Side-chain replacements in a minibinder against a Companilactobacillus acetyltransferase

The target was an acetyltransferase from Companilactobacillus paralimentarius.

Target sequence: MKGAHKMTCQTDLFKLDSRLVDQNQRLLQHLNTGRTCSRETNQLLSEIFGYQLDPTNEIRLPFHTDYGRNIKLGKNIFINCNVTMIDIGTIKIGDDVIIGPDTTLLTTDYSTSKKSQL

Starting binder: MSEIKNIDGFKVLMTYQPMSGKWQFFIVKSDSEISDFKFSGDHEVVVESAKTLEEAEEKAKEIIKEFLQ

Folding the sequences together gives this model.
């Protein structure tokens, strides 16, 4: 259950919005330790992702992410318990996908940006 | 039942998901890590479904083509 915390150097290095990182970690902690109903769970996840989570999706808890705003979900998705999404880069999950328990999806956003020197 | 292919600088894991009866595919850049429970991509990880293995590969190629544009 232990995921990345707001004090990780990654959030500072990759220009994530640190206020949203902090806010979303508090929302995740509440979600993962509270007794939320499915409607409240959908609302909290929608706030973490930054868009309305399609009601056909089911995300079992605990759920862990570093940011939340770089996760793009389609419809009719099932995410089993103890899934971790480290979305420093982009994580895109299309319709009808099933993610098994204990899965980690991890993205970074360092090498191409540094190489291009743009 | 799974297999990993390299397509145009990307790794594509194609696996059958018995609970949905569909194939799922994970796309990460080739210098990235794929294992049973960890999918690590530079910049982006994409997961999508398809009805058949052939469709999964064709969809993966289309997505990779779009990335290369």
């Amino acid at each position: 259950m232990k995921g990345a915390h707001k004090m990780t150097c990654q959030t500072d290095l990759f220009k994530l919005d640190s206020r949203l990182v902090d806010q979303n970690q508090r929302l995740l902690q509440h979600l993962n330790t509270g007794r939320t109903c499915s409607r409240e769970t959908n609302q909290l996840l929608s706030e973490i992702f930054g868009y309305q989570l399609d009601p056909t999706n089911e995300i079992r808890l605990p759920f862990h992410t570093d940011y939340g705003r770089n996760i793009k979900l389609g419809k009719n998705i099932f995410i089993n318990c103890n899934v971790t999404m480290i979305d420093i880069g982009t994580i895109k999950i299309g319709d009808d996908v099933i993610i098994g328990p204990d899965t980690t999806l991890l993205t970074t956003d360092y090498s191409t940006s540094k190489k291009s020197q743009l | 039942m799974s297999e990993i292919k390299n397509i145009d600088g990307f790794k594509v894991l194609m696996t059958y998901q018995p609970m949905s009866g569909k194939w799922q595919f994970f796309i990460v850049k080739s210098d990235s890590e794929i294992s049973d429970f960890k999918f690590s991509g530079d910049h982006e990880v994409v997961v999508e479904s398809a009805k058949t293995l052939e469709e999964a590969e064709e969809k993966a190629k289309e997505i990779i083509k779009e990335f290369l544009q």

All structures here were computer-generated, and the effects on binding were predicted from them rather than measured.

The first mutant was Ser20Trp/His43Tyr/Ser49Asn. In the starting binder, the initial reference, Ser20 touched target Ile98, His43 hydrogen-bonded to target Thr90, Thr108 and Asp109, and Ser49 bonded to the target's Asp95 backbone. The mutant was predicted to bind far worse. Tyr43 kept the Thr90 bond but lost those to Thr108 and Asp109, Asn49 bonded to the Asp96 backbone instead, and binder Gln17 and Gln24 stopped packing against Ile98. The larger side chains may have unsettled both ends of the interface.

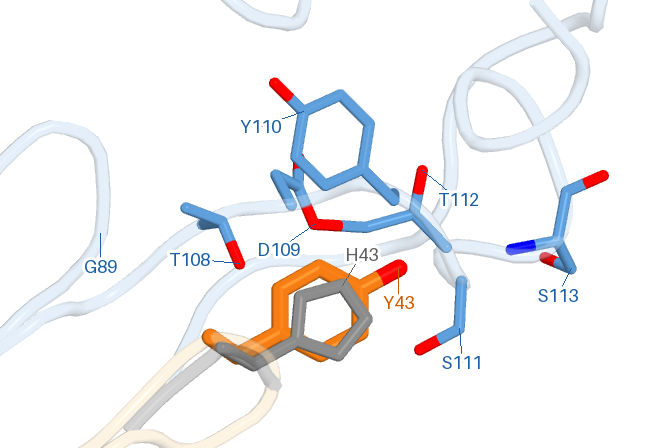
His43Tyr near target Thr108, Asp109 and Thr112, with the old side chain gray, the new one orange and target residues blue. Each close-up shows one of several predicted models, with close polar atoms joined by dashes; some don't hold up in repeat predictions, and the text doesn't count them.

In Gln24Phe/Phe37Tyr/Phe39Trp, the original Gln24 lay against target Val97 and Ile98 and bonded to the Ile98 backbone. Phe37 made a backbone bond with target Thr104, and Phe39 paired with Thr104 and Leu106, its ring against Thr103 and Leu105. These replacements were expected to reduce affinity sharply. No reliable complex emerged, leaving the cause unclear.

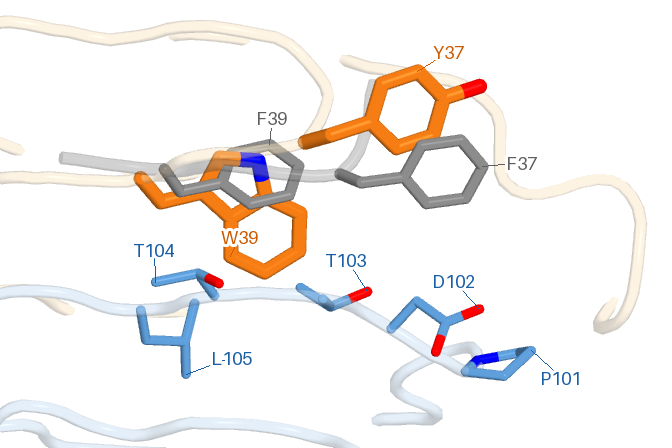
Phe39Trp and Phe37Tyr beside target Thr103, Thr104 and Leu105.

Lys22Tyr/Lys38Gln/Glu48Leu replaced a lysine salt-bridged to target Asp96, a lysine resting on target Thr104, and a glutamate at the fringe of the site. By the model, it was much less likely to bind. Its placement was uncertain, though tyrosine's inability to form that salt bridge may have mattered.

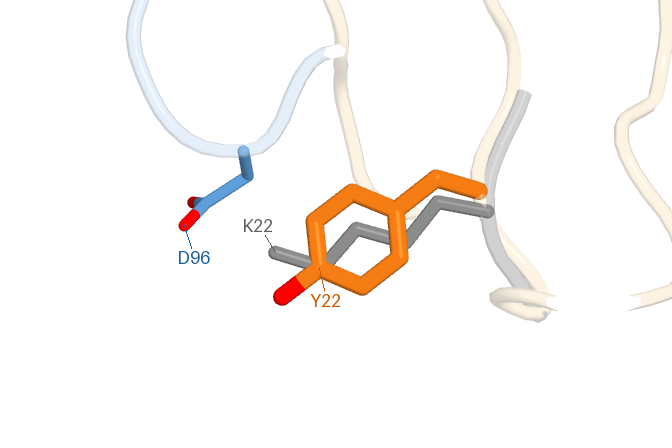
Lys22Tyr beside target Asp96.

Gln24Asn/Ser40Ile changed the glutamine at target Val97 and Ile98 and a serine touching target Leu106. The pair was predicted to impair binding. Asn24 kept the Ile98 backbone bond but lost the packing, probably because it is a carbon shorter. Ile40 still met Leu106, while binder His43 shifted a backbone bond from Thr108 to Thr107.

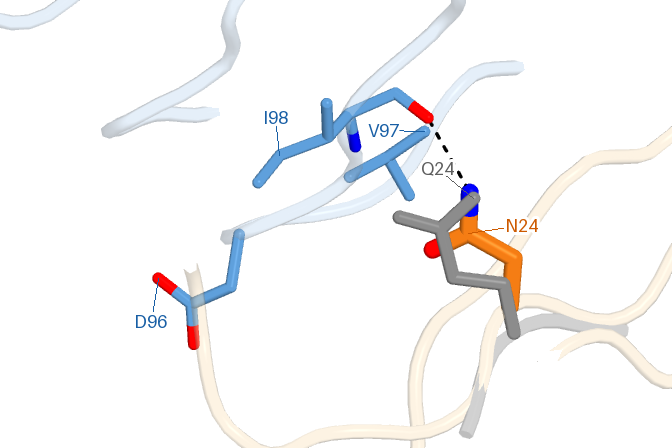
Gln24Asn near target Val97 and Ile98.

Next came Gln17Met/His43Phe/Val45Gln. Gln17 had touched target Ile98, His43 had bonded to target Asp109, and Val45 had paired with the target backbone at Thr90 and Lys92 while leaning on Thr107. Predicted binding was far worse, and the model could not place the binder reliably. A polar glutamine may have suited the valine's spot poorly, but any of the three could have been responsible.

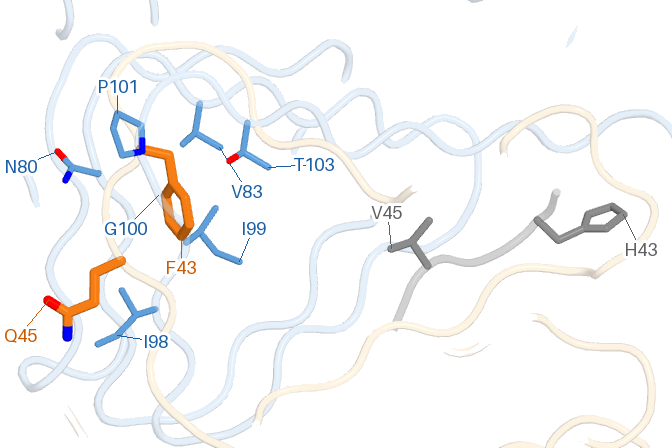
His43Phe and Val45Gln, with the mutant laid onto the reference pose and target Ile98, Ile99 and Thr103 among the residues drawn.

Val46Phe/Val47Ile enlarged neighbouring strand residues. Val46 had rested on target Lys92, and Val47 had made backbone bonds with Lys92 and Gly94 and touched Val97. This was expected to reduce affinity. Phe46 stayed on Lys92, and Ile47 kept its bonds while also reaching Ile93 and Leu105. The contacts did not explain the decline.

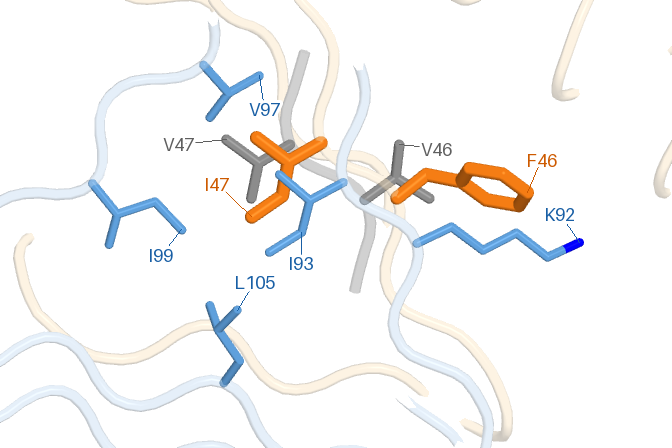
Val47Ile and Val46Phe by target Lys92, Ile93, Val97 and Leu105.

In Ser20Ala/Lys22Gln/Asp42Glu, the old residues were the serine on target Ile98, the lysine paired with target Asp96, and an aspartate that only grazed target Thr108, Tyr110 and Ser111. The model made this mutant much less likely to bind. Ala20 and Gln22 hardly reached their partners, and Glu42 came close to target Asp109. Losing a salt bridge while bringing like charges together probably contributed.

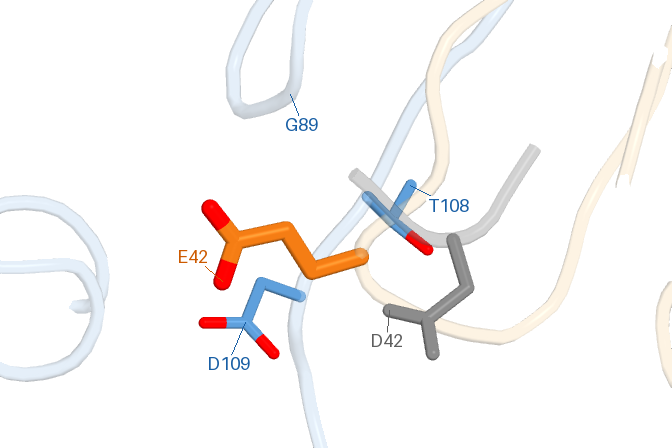
Asp42Glu near target Thr108 and Asp109, with the old binder laid onto the new pose.

Phe39Ala/His43Gly/Val45Ile altered three residues whose backbones paired with the target. Their side chains had met target Thr103 and Leu105, Asp109, and Thr107, respectively. The combination was predicted to improve binding, and it became the reference. The backbone bonds survived although the ring contacts vanished. Ile45 reached Leu105 and Leu106 as well as Thr107, and binder Asp42 settled against Tyr110. Removing bulk may have let the strands seat better while isoleucine covered Leu105, but no single replacement could be credited.

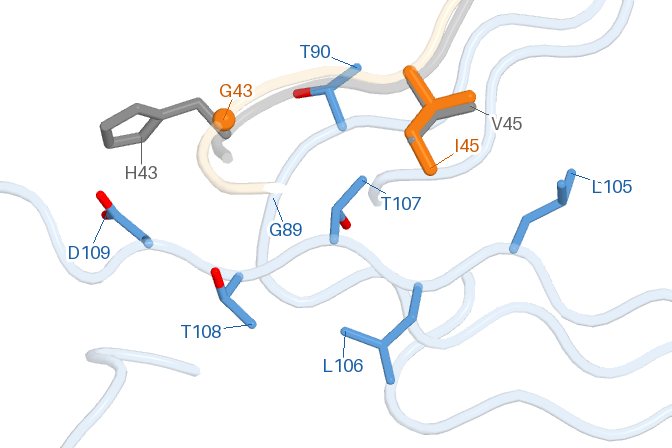
His43Gly and Val45Ile near target Thr90, Leu105, Thr107 and Asp109.

On that background came Met19Tyr/Ser20Leu/Ile45Met. Met19 had only brushed target Ile98, Ser20 had rested on it, and Ile45 had contacted target Leu105 through Thr107. The mutant was predicted to bind worse. Tyr19 stayed peripheral and Leu20 added Val97, but Met45 lost Leu106, and binder Glu44 lost a salt bridge to target Lys92. Flexible methionine may support a strand less well than beta-branched isoleucine.

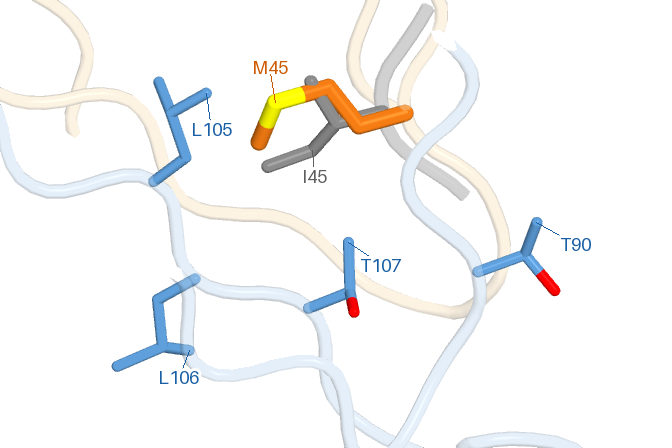
Ile45Met by target Thr90, Leu105, Leu106 and Thr107.

Gln24Met/Glu44Lys replaced the glutamine bonded to target Ile98 and the glutamate that touched target Thr90 and paired with Lys92. A large drop in affinity was expected. Met24 retained only Val97, and Lys44 only Thr90. Binder Gln17 and Glu48 took over the Ile98 bond and the Lys92 salt bridge, but apparently could not compensate for the lost amide and reversed charge.

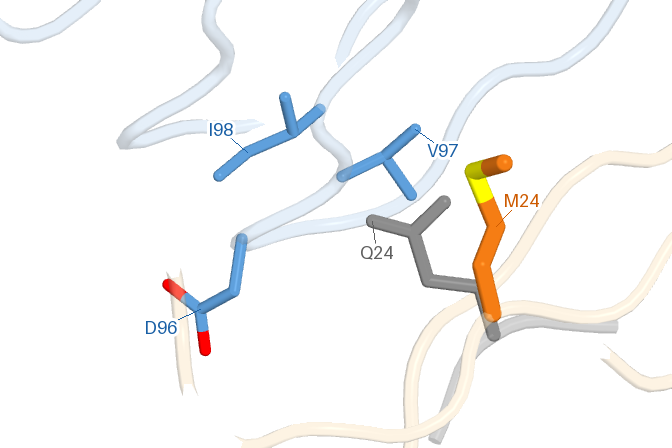
Gln24Met near target Val97 and Ile98.

Phe37Leu/Val47His changed a residue backbone-bonded to target Thr104 and a valine nestled against target Ile93 and Val97. It was predicted to impair binding severely. No dependable arrangement was found, though a bulky, polar histidine would plausibly fit poorly among those aliphatic side chains.

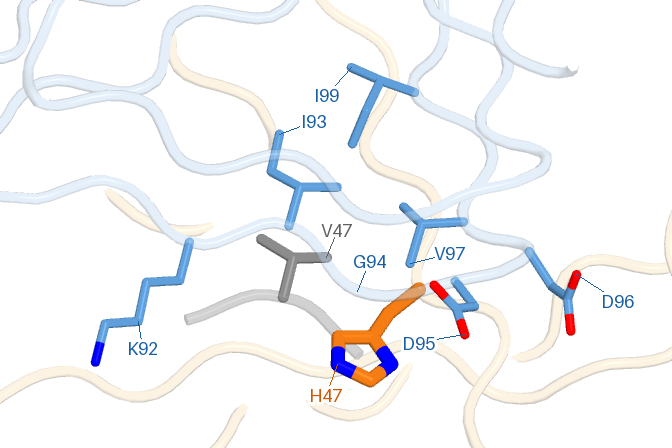
Val47His near target Ile93, Val97 and Ile99, with the mutant laid onto the reference pose.

With Ile45Asn/Ser49Leu, the residues replaced were the isoleucine against target Leu105 through Thr107 and the serine bonded to the target's Asp95 backbone. Binding became far less likely, by the model, and the complex was poorly defined. Putting a polar group at a hydrophobic contact and removing a hydrogen-bonding hydroxyl could both have hurt.

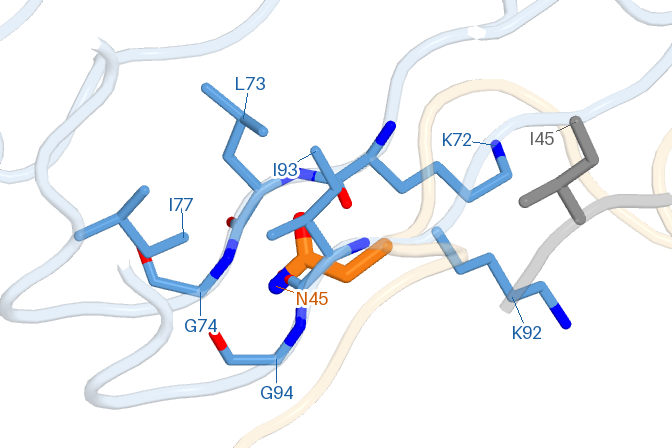
Ile45Asn, with the mutant laid onto the reference pose and target Lys92, Ile93 and Gly94 among the residues drawn.

Gln24Val/Asp42Ser/Val47Tyr involved Gln24 at target Val97 and Ile98, Asp42, which lay against target Tyr110 and bonded to its backbone, and Val47 at target Ile93 and Val97. It was predicted to bind much worse. Val24 made no stable contact, Ser42 lost the Tyr110 bond, and Tyr47 extended to Ile99. The lost polar contacts probably counted, and the ring may have been too large.

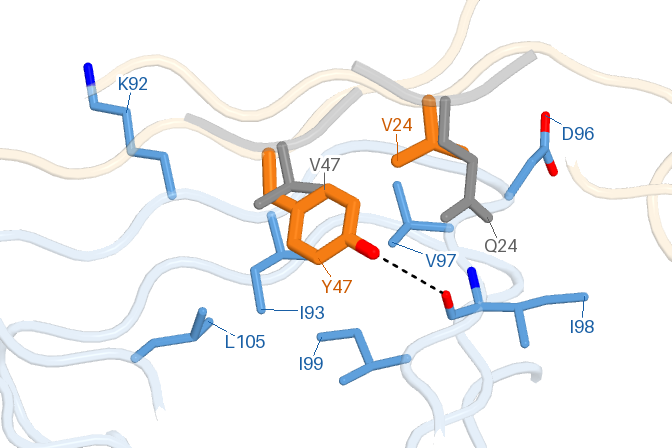
Val47Tyr and Gln24Val near target Ile93, Val97, Ile98 and Ile99.

Gln24Glu/Ala39Glu/Asp42Ser again changed the partners of target Ile98 and Tyr110, along with the alanine backbone-paired to target Thr104 and Leu106. Affinity was expected to fall. Glu24 preserved the glutamine's contacts, but Glu39 lost its strand pairing, and Ser42 traded Tyr110 for a backbone bond with Thr108. A charge beside hydrophobic Leu105 may have loosened that strand.

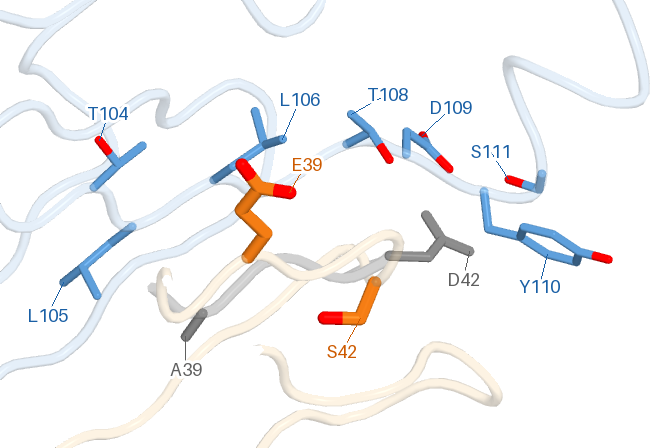
Asp42Ser and Ala39Glu along target Thr104, Leu106, Thr108 and Tyr110.

Gln24Leu/Ala39Leu/Ser40Gly replaced the same glutamine and alanine, plus the serine on target Leu106. The model predicted substantially impaired binding. Leu39 kept the pairing and reached Leu105, but Leu24 lost Ile98, Gly40 scarcely met Leu106, and binder Asp42 no longer rested on Tyr110. Those losses seem to have outweighed the new hydrophobic contact.

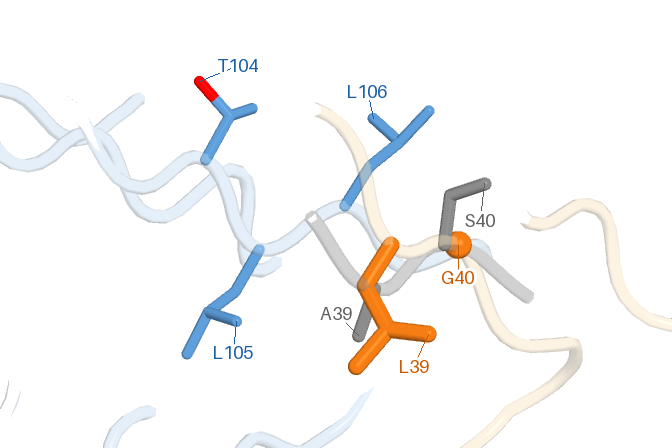
Ala39Leu and Ser40Gly beside target Thr104, Leu105 and Leu106.

In Gln24Phe/Lys38Asn/Ser40Phe, Gln24 had bonded to target Ile98, Lys38 had by now only skimmed target Thr104, and Ser40 had touched target Leu106. This mutant was predicted to bind far worse. Asn38 remained marginal, Phe40 met Leu106, and Phe24 covered Val97 and Ile98 without the hydrogen bond. Packing alone apparently could not stand in for the amide, although the other replacements clouded that inference.

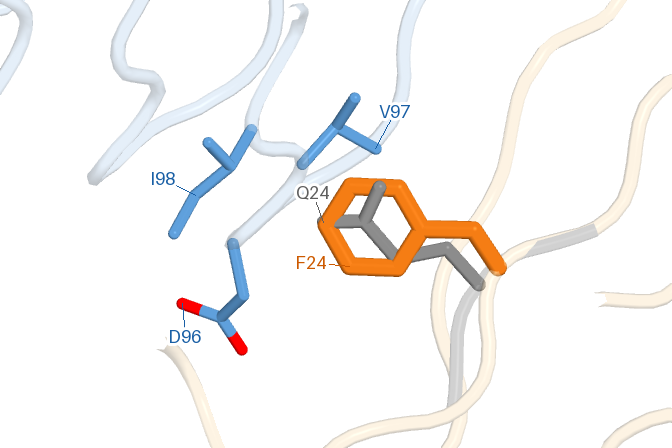
Gln24Phe near target Val97 and Ile98.

Gly41Ala/Val46Ile added a carbon at each position. Gly41 had made backbone bonds with target Leu106 and Thr108, while Val46 made little contact with target Lys92 in this reference. The pair was expected to enhance affinity and was adopted as the reference. Ala41 kept both bonds, and Ile46 lay against Lys92. Alanine may have stiffened the strand while isoleucine better reached the lysine's aliphatic stem, but their effects were not separated.

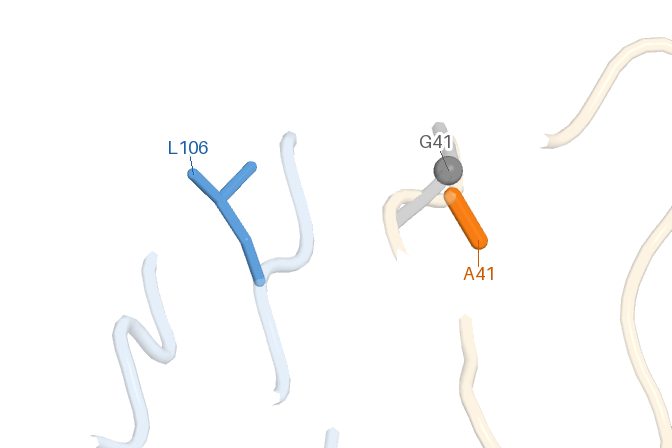
Gly41Ala beside target Leu106.

The best design overall carried Phe39Ala/Gly41Ala/His43Gly/Val45Ile/Val46Ile. It was predicted to bind far better than the starting binder, and its interface was modelled with confidence.

Final binder: MSEIKNIDGFKVLMTYQPMSGKWQFFIVKSDSEISDFKASADGEIIVESAKTLEEAEEKAKEIIKEFLQ

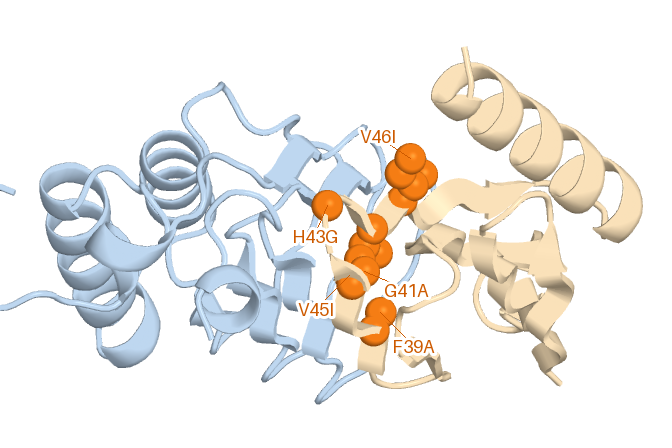
The final complex, with the target pale blue, the binder pale orange and side chains that differ from the start as orange spheres.

The predictions favored a binder built around backbone pairing: positions 37, 39, 41 and 43 along target Thr104 to Thr108, and positions 43, 45 and 47 along target Thr90 to Gly94. Small residues were preferred at 39, 41 and 43. The following strand favored branched aliphatics, with Ile45 against target Leu105 and Thr107, Ile46 against Lys92, and Val47 against Ile93 and Val97.

Around that core, the predictions favored keeping binder Lys22 opposite target Asp96, Glu44 opposite Lys92, Asp42 at Tyr110, Ser49 at the Asp95 backbone, and Gln24 both packing against and bonding to Ile98. Every mutant with a hydrophobic residue at 24 was predicted to bind far worse, while those with asparagine or glutamate kept the bond and declined less. The replacements to avoid, by the model, were those at 24, aromatics at 43, 46 or 47, polar residues at 45, a charge at 39, and any that removed the salt-bridging charges at 22 or 44. Since every mutant combined replacements, these preferences remained inferences.